# Editing a minibinder against shikimate kinase

A phenylalanine on one helix of shikimate kinase from Eubacteriales is the landmark of this site, an aromatic ring among charged neighbors. The starting design, a 70-residue minibinder, sets its second helix against that ring and its first against a separate hydrophobic patch.

Target sequence: MNRHIFLIGFMGTGKSTVARELARLSGTDVCEMDEQIEADNGMSIKEIFSRYGEPRFRELETEMCRRFAELPPAVVSCGGGVAMRPENVALLKASGIVVLLKAAPETVYERVKDSDTRPLLNGQMRVDAIRDLMEQRRAAYESACDLAVDTDGKTPEEIAREILSEADGQPAKDA

Starting binder: GKSFAEELLDFYFEMKKDEIGKAKSEKELEDLREEVLAEAMKEGVTEEDKEKFYEDIVKKFKDYWEKKRQ

Co-folded model of the target and the binder:
């Protein structure tokens, strides 16, 4: 692997799990962007918001995106807001491949719901809310990515192998 | 329609209804609201929308919590 793989997508699409499988299969490291920002600053993102505000957190996100150009290739799980800023997207595309993980709203619901009982009626309303929210972001995610992979009904290993295969089909710097 | 912040509020409210209803005090409810605010800001709620977002979650969580206590 000679380029970063950046995973983007709506919450509940499995970015962290797929990132770990990609790293395992390719023999590379995983970077969780939000955790790296917290580690670099010695405080939680909630504390960053409380002490310094949202604009500071967005600066730290953009600085992290810029840093990847100087780092060895890794699999990166991107925070949910990263792909919403064109500056961030441009920086990521300059140093790697941006992969969108797609899932049906029903799949996202099953992954994000807590484990206590949820009535089917309430479940359908929550799926509809997820669908509406995913629609709000779809154009930005699709514009940001180099590749998109459907995750429904697939194991993390199957998804990771599909990503590696599709990444090899990109202009052949790897060969 | 609804802005991204308004849709995200609806999403978190629907996902948290059971936890809101189980809150045993105003402080537990406040802790849950602050958790939701932090998550929403990570997802892209801007500083411009933050104050209205927070006002809306205070009202929505409180109204639901009071209803479930009756």
């Amino acid at each position: 692997m000679n380029r970063h793989i950046f995973l983007i997508g709506f919450m509940g699409t499995g970015k962290s799990t797929v990132a770990r499988e990609l790293a395992r299969l390719s023999g590379t490291d995983v970077c969780e962007m939000d955790e790296q920002i917290e580690a670099d600053n010695g405080m939680s993102i909630k504390e960053i918001f409380s002490r310094y505000g949202e604009p500071r957190f967005r600066e730290l996100e953009t600085e992290m995106c810029r840093r990847f150009a100087e780092l060895p290739p890794a699999v990166v799980s991107c925070g949910g807001g990263v792909a919403m800023r064109p500056e961030n997207v441009a920086l990521l595309k300059a140093s790697g491949i941006v992969v969108l993980l797609k899932a049906a709203p029903e799949t996202v619901y099953e992954r994000v719901k807590d484990s206590d009982t949820r009535p089917l009626l309430n479940g359908q309303m929550r799926v509809d809310a997820i669908r509406d929210l995913m629609e709000q972001r779809r154009a930005a995610y699709e514009s940001a990515c180099d590749l998109a992979v459907d995750t429904d009904g697939k194991t993390p290993e199957e998804i990771a192998r599909e990503i590696l295969s599709e990444a090899d089909g990109q202009p052949a710097k790897d060969a | 329609g609804k802005s991204f912040a308004e849709e995200l509020l609806d999403f978190y409210f629907e996902m948290k209804k059971d936890e809101i209803g189980k809150a045993k005090s105003e402080k537990e409810l406040e802790d849950l609201r602050e958790e939701v605010l932090a998550e929403a800001m990570k997802e892209g709620v801007t500083e411009e929308d933050k104050e209205k977002f927070y006002e809306d979650i205070v009202k929505k969580f409180k109204d639901y919590w009071e209803k479930k206590r009756q």

All structures and outcomes here are computed, so they describe predicted binding, with nothing measured in a lab. Each variant is made from the running best and compared with it.

## Glutamate 7 to alanine

Predicted affinity increases with this edit, which is carried forward. In the binder's first helix, Glu7 rests on the target's Leu133 but sits near the negatively charged Asp132. Alanine keeps the leucine contact and probably relieves that repulsion. The backbone of binder Lys42 also gains a hydrogen bond to target Arg58.

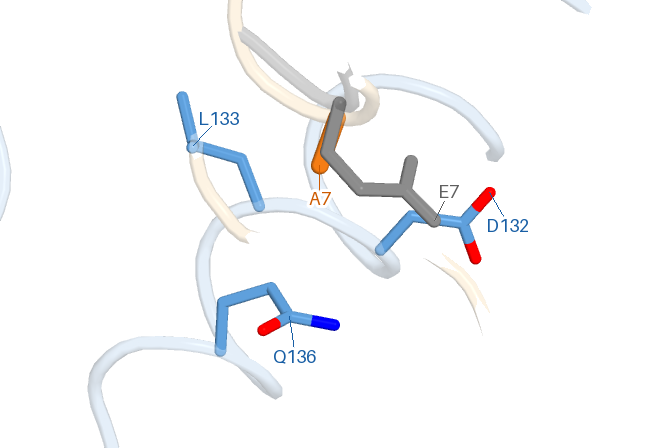
Glutamate 7 to alanine near Asp132, Leu133 and Gln136, with the old side chain gray, the new one orange and target residues blue. The close-ups each come from a single predicted structure, whose polar contacts are dashed; a bond that most other predictions lack is treated as absent in the text.

## Aspartate 49 to glutamate

This variant also raises predicted affinity and becomes the running best. Neither side chain, in the binder's third helix, touches the target consistently, so contacts do not explain the gain. Glutamate generally suits helices better than aspartate, which may help.

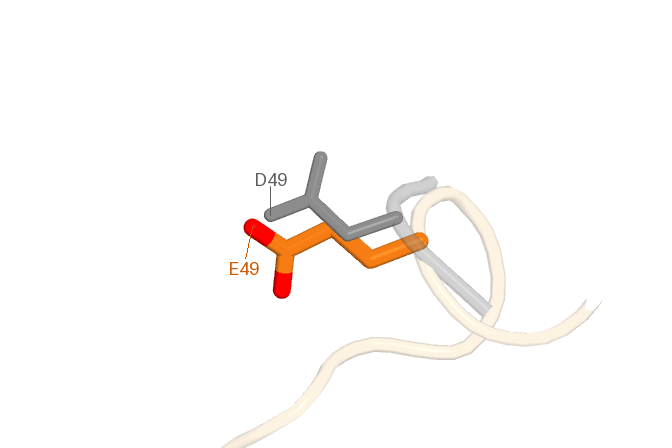
Aspartate 49 to glutamate, with no target residue near enough to draw.

## Methionine 41 to phenylalanine

Here predicted affinity decreases. From the second helix, binder Met41 lies against target Phe49 and Glu54. Phenylalanine keeps Phe49 and the backbone hydrogen bond to Arg58, but loses Glu54. Binder Lys42 also loses its salt bridge to Asp34, and binder Glu14 leaves Met125 and Ala129. A rigid ring seems to fit less well than a flexible chain.

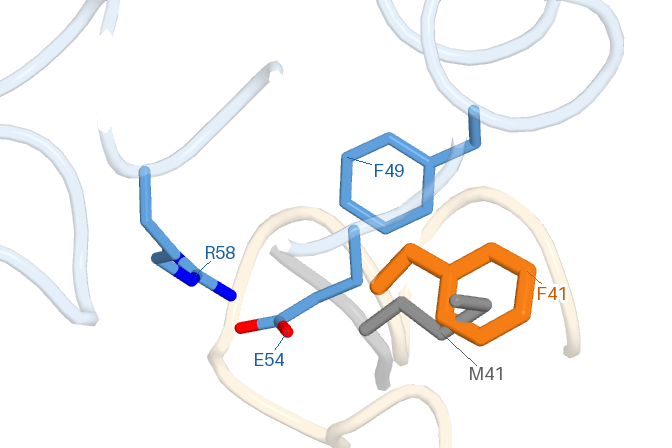
Methionine 41 to phenylalanine beside target Phe49, Glu54 and Arg58.

## Lysine 42 to methionine

The result is a decrease in predicted affinity. Binder Lys42, in the second helix, does two jobs: it lies along target Ile45 and Phe49, and it pairs with Asp34. Methionine touches all three but cannot form the salt bridge, which likely accounts for the loss.

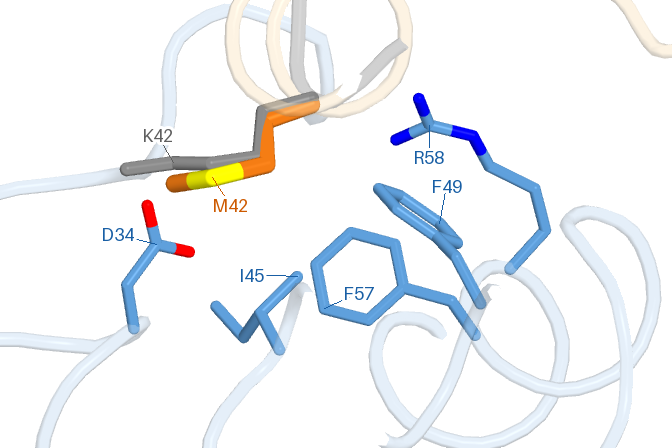
Lysine 42 to methionine among target Asp34, Ile45, Phe49 and Arg58.

## Glutamate 47 to tyrosine

Predicted affinity falls. Binder Glu47, in the third helix, contacts target Glu54 and Pro55, and its side chain hydrogen-bonds to the Glu54 backbone despite their like charges. Tyrosine removes the repulsion but gives up that bond, possibly the greater cost. Binder Glu14 also loses touch with Ala129.

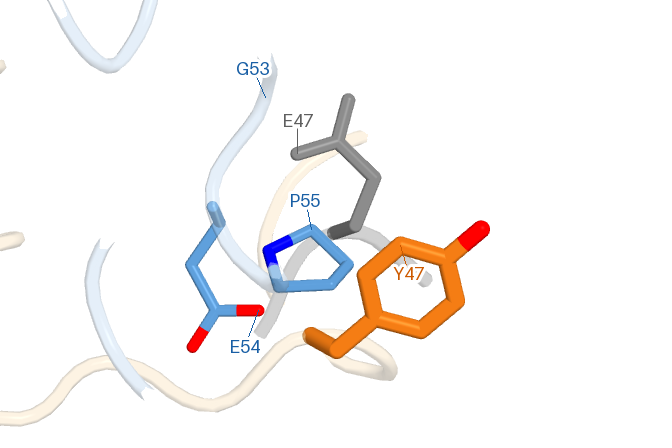
Glutamate 47 to tyrosine next to target Gly53, Glu54 and Pro55.

## Glutamate 34 to arginine

Reversing this charge leaves predicted affinity about the same. Glu34, in the binder's second helix, forms a salt bridge with target Lys46, whereas arginine only grazes it. This ion pair apparently contributes little, as is common where water competes for the charges.

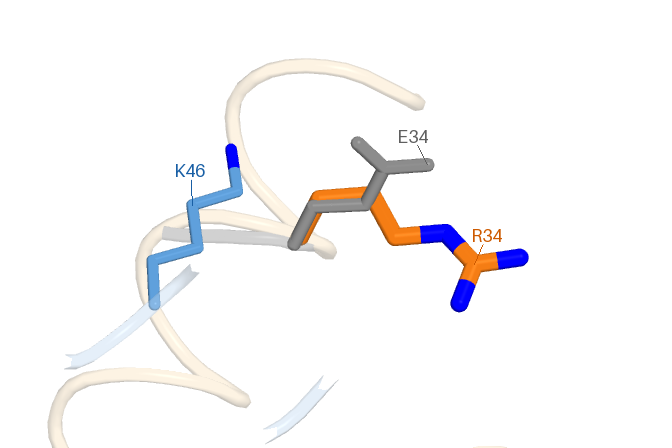
Glutamate 34 to arginine near target Lys46.

## Phenylalanine 11 to tryptophan

With this edit, predicted affinity decreases. Binder Phe11 reaches from the first helix into a hydrophobic cluster of target Met11, Ile130 and Leu133. Tryptophan keeps these and adds Val112, but binder Glu14 comes away from Met125 and Ala129. The larger ring may disturb how the helix sits.

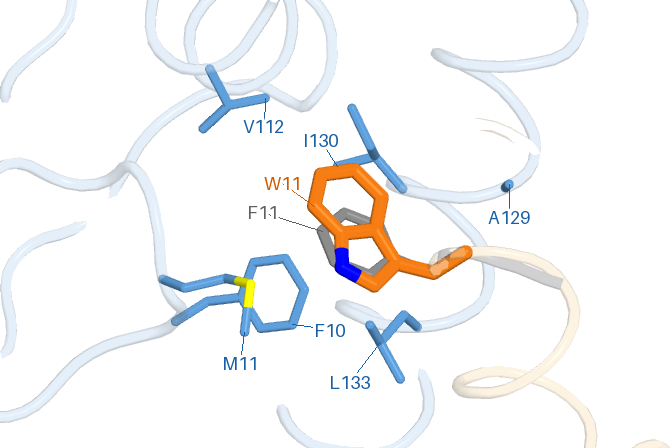
Phenylalanine 11 to tryptophan amid target Met11, Val112, Ile130 and Leu133.

## Phenylalanine 4 to glutamate

Predicted affinity barely moves. Early in the first helix, binder Phe4 rests on target Leu133 and Arg137. Glutamate trades that packing for a salt bridge with Arg137, and binder Glu43 gains contact with the same arginine. The gains and losses seem to cancel.

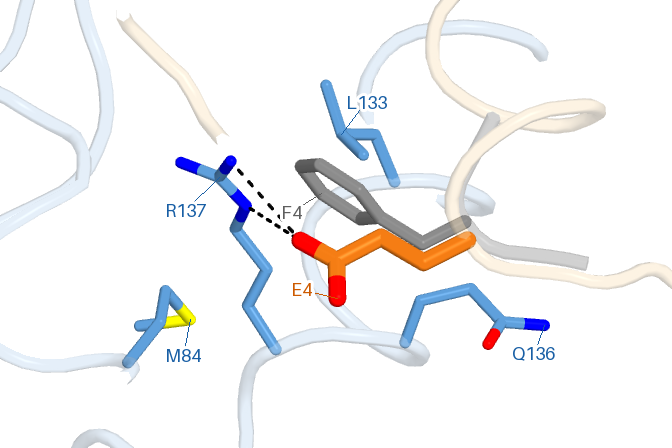
Phenylalanine 4 to glutamate by target Leu133, Gln136 and Arg137.

## Alanine 38 to phenylalanine

There is no clear change in predicted affinity. Binder Ala38, in the second helix, touches only target Lys46, while phenylalanine also reaches Ile45 and Phe49. There is evidently room for a ring, but the contacts do not show why it brings no benefit.

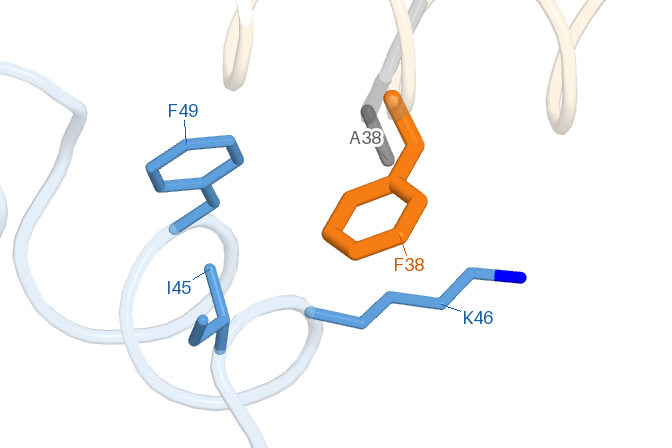
Alanine 38 to phenylalanine against target Ile45, Lys46 and Phe49.

## Leucine 8 to methionine

Predicted affinity holds steady. Both side chains extend from the binder's first helix onto target Leu133. They are hydrophobic and similar in size, so they probably do the same job.

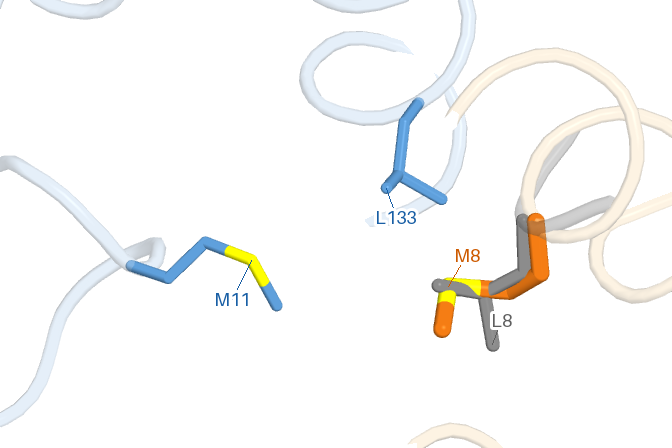
Leucine 8 to methionine near target Met11 and Leu133.

## Glutamate 43 to lysine

This variant lowers predicted affinity. Either residue, in the binder's second helix, touches target Met11 and bonds through its backbone to Arg137, so direct contacts do not explain the drop. Charge might: Glu43 pairs with Arg137 in the starting design, and lysine puts a positive charge in that neighborhood.

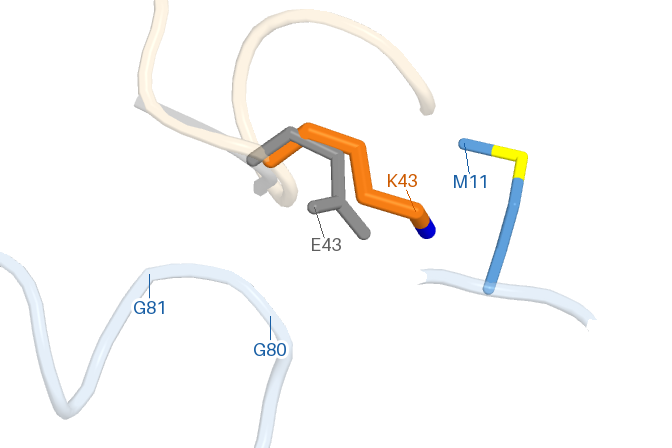
Glutamate 43 to lysine beside target Met11, Gly80 and Gly81.

## Glutamate 47 to glutamine

Predicted affinity is essentially unchanged. Glutamine removes the like charge and loses some packing against target Glu54, but keeps Pro55 and both hydrogen bonds. Tyrosine also removes the charge, yet loses the bond to the target's backbone and fares worse. That suggests the bond matters more than the charge.

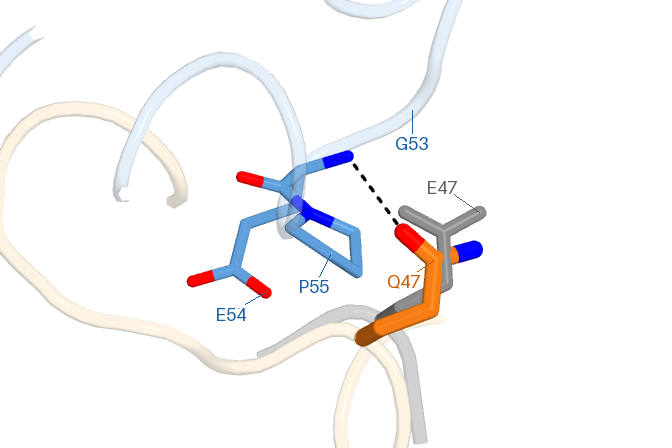
Glutamate 47 to glutamine alongside target Gly53, Glu54 and Pro55.

## Methionine 15 to tryptophan

A decrease in predicted affinity follows. Binder Met15, in the first helix, lies on target Arg126 and Ile130. Tryptophan adds Tyr109 and Val112, while binder Glu14 loses Ala129. As at position 11, the extra bulk may cost more in fit than it earns in contact.

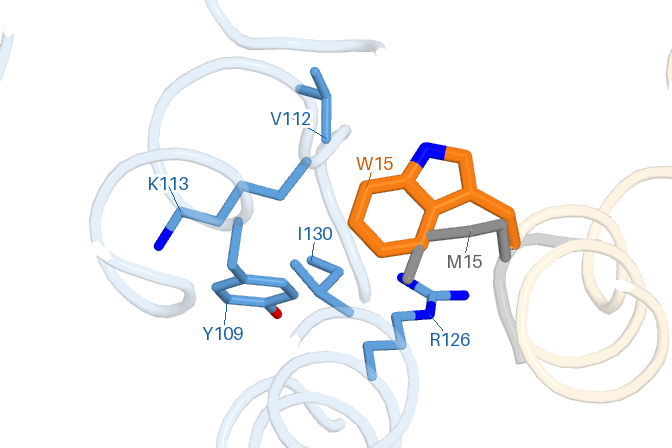
Methionine 15 to tryptophan among target Tyr109, Val112, Arg126 and Ile130.

## Lysine 50 to methionine

Predicted affinity increases greatly, and this variant becomes the running best. Lys50, in the binder's third helix, has no lasting contact with the target. Methionine settles against target Phe49 and Glu54, plausibly extending the hydrophobic cover that binder Met41 gives the ring.

Contacts shift elsewhere too. Binder Phe4 gains target Phe10 and a hydrogen bond from its backbone to Gln136, and the backbone of binder Asp31 bonds to Lys46. Binder Lys2 loses a salt bridge to Asp132, and binder Glu14 leaves Met125 and Arg126. Some of the gain may therefore come from a reseating of the binder.

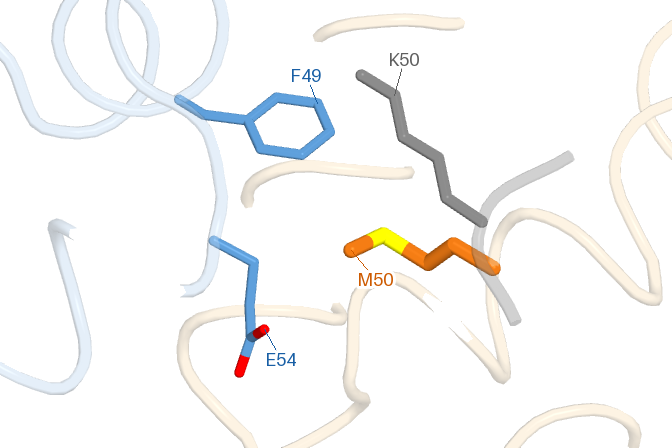
Lysine 50 to methionine at target Phe49 and Glu54.

## Leucine 8 to asparagine

Predicted affinity decreases sharply. Asparagine still touches target Leu133 and adds a hydrogen bond to Arg137, but binder Phe4 loses its packing on Phe10, Leu133 and Gln136. New contacts from binder Lys2 to Asp132, Phe4 to Met84 and Phe11 to Phe10 do not compensate. Since methionine is tolerated here, the likely trouble is a polar, helix-weakening residue in a hydrophobic cluster.

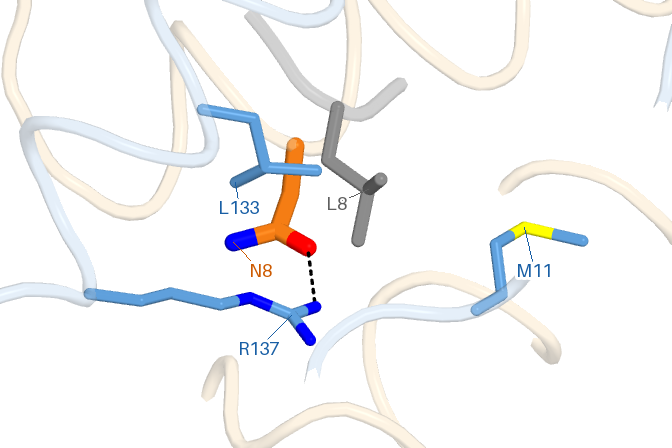
Leucine 8 to asparagine between target Met11, Leu133 and Arg137.

## Alanine 7 to leucine

This edit makes little difference to predicted affinity. Leucine keeps alanine's contact with target Leu133 and adds Asp132 and Gln136. With small and large neutral residues faring alike, the earlier gain here probably comes from removing the negative charge.

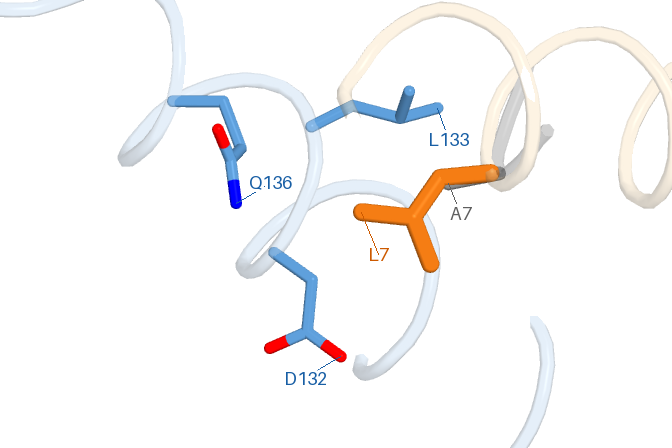
Alanine 7 to leucine near target Asp132, Leu133 and Gln136.

## The final design

The best design carries glutamate 7 to alanine, aspartate 49 to glutamate and lysine 50 to methionine. Its predicted affinity is far above that of the start, and its interface is modelled with confidence.

Final binder: GKSFAEALLDFYFEMKKDEIGKAKSEKELEDLREEVLAEAMKEGVTEEEMEKFYEDIVKKFKDYWEKKRQ

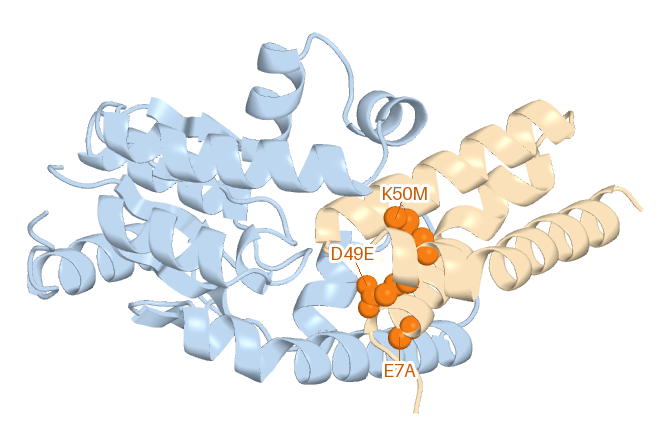
The whole final complex, with the target pale blue, the binder pale orange and the edited side chains as orange spheres.

## What this target wants from a binder

The predictions favor covering two hydrophobic patches. Around target Phe49, they favor flexible methionines at binder positions 41 and 50. Around target Leu133, Ile130 and Val112, they favor leucine or methionine at binder position 8, phenylalanine at 11 and methionine at 15, with a neutral residue at 7 beside target Asp132.

Among the binder's polar positions, the predictions favor lysine at 42, glutamate at 43, glutamate or glutamine at 47 and, for reasons the contacts leave open, glutamate at 49. Positions 4, 34 and 38 tolerate the edits tried.

The choices to avoid, as modelled, are bulkier rings at binder positions 11, 15, 41 and 47, an uncharged methionine at 42, lysine at 43 and, above all, asparagine at 8.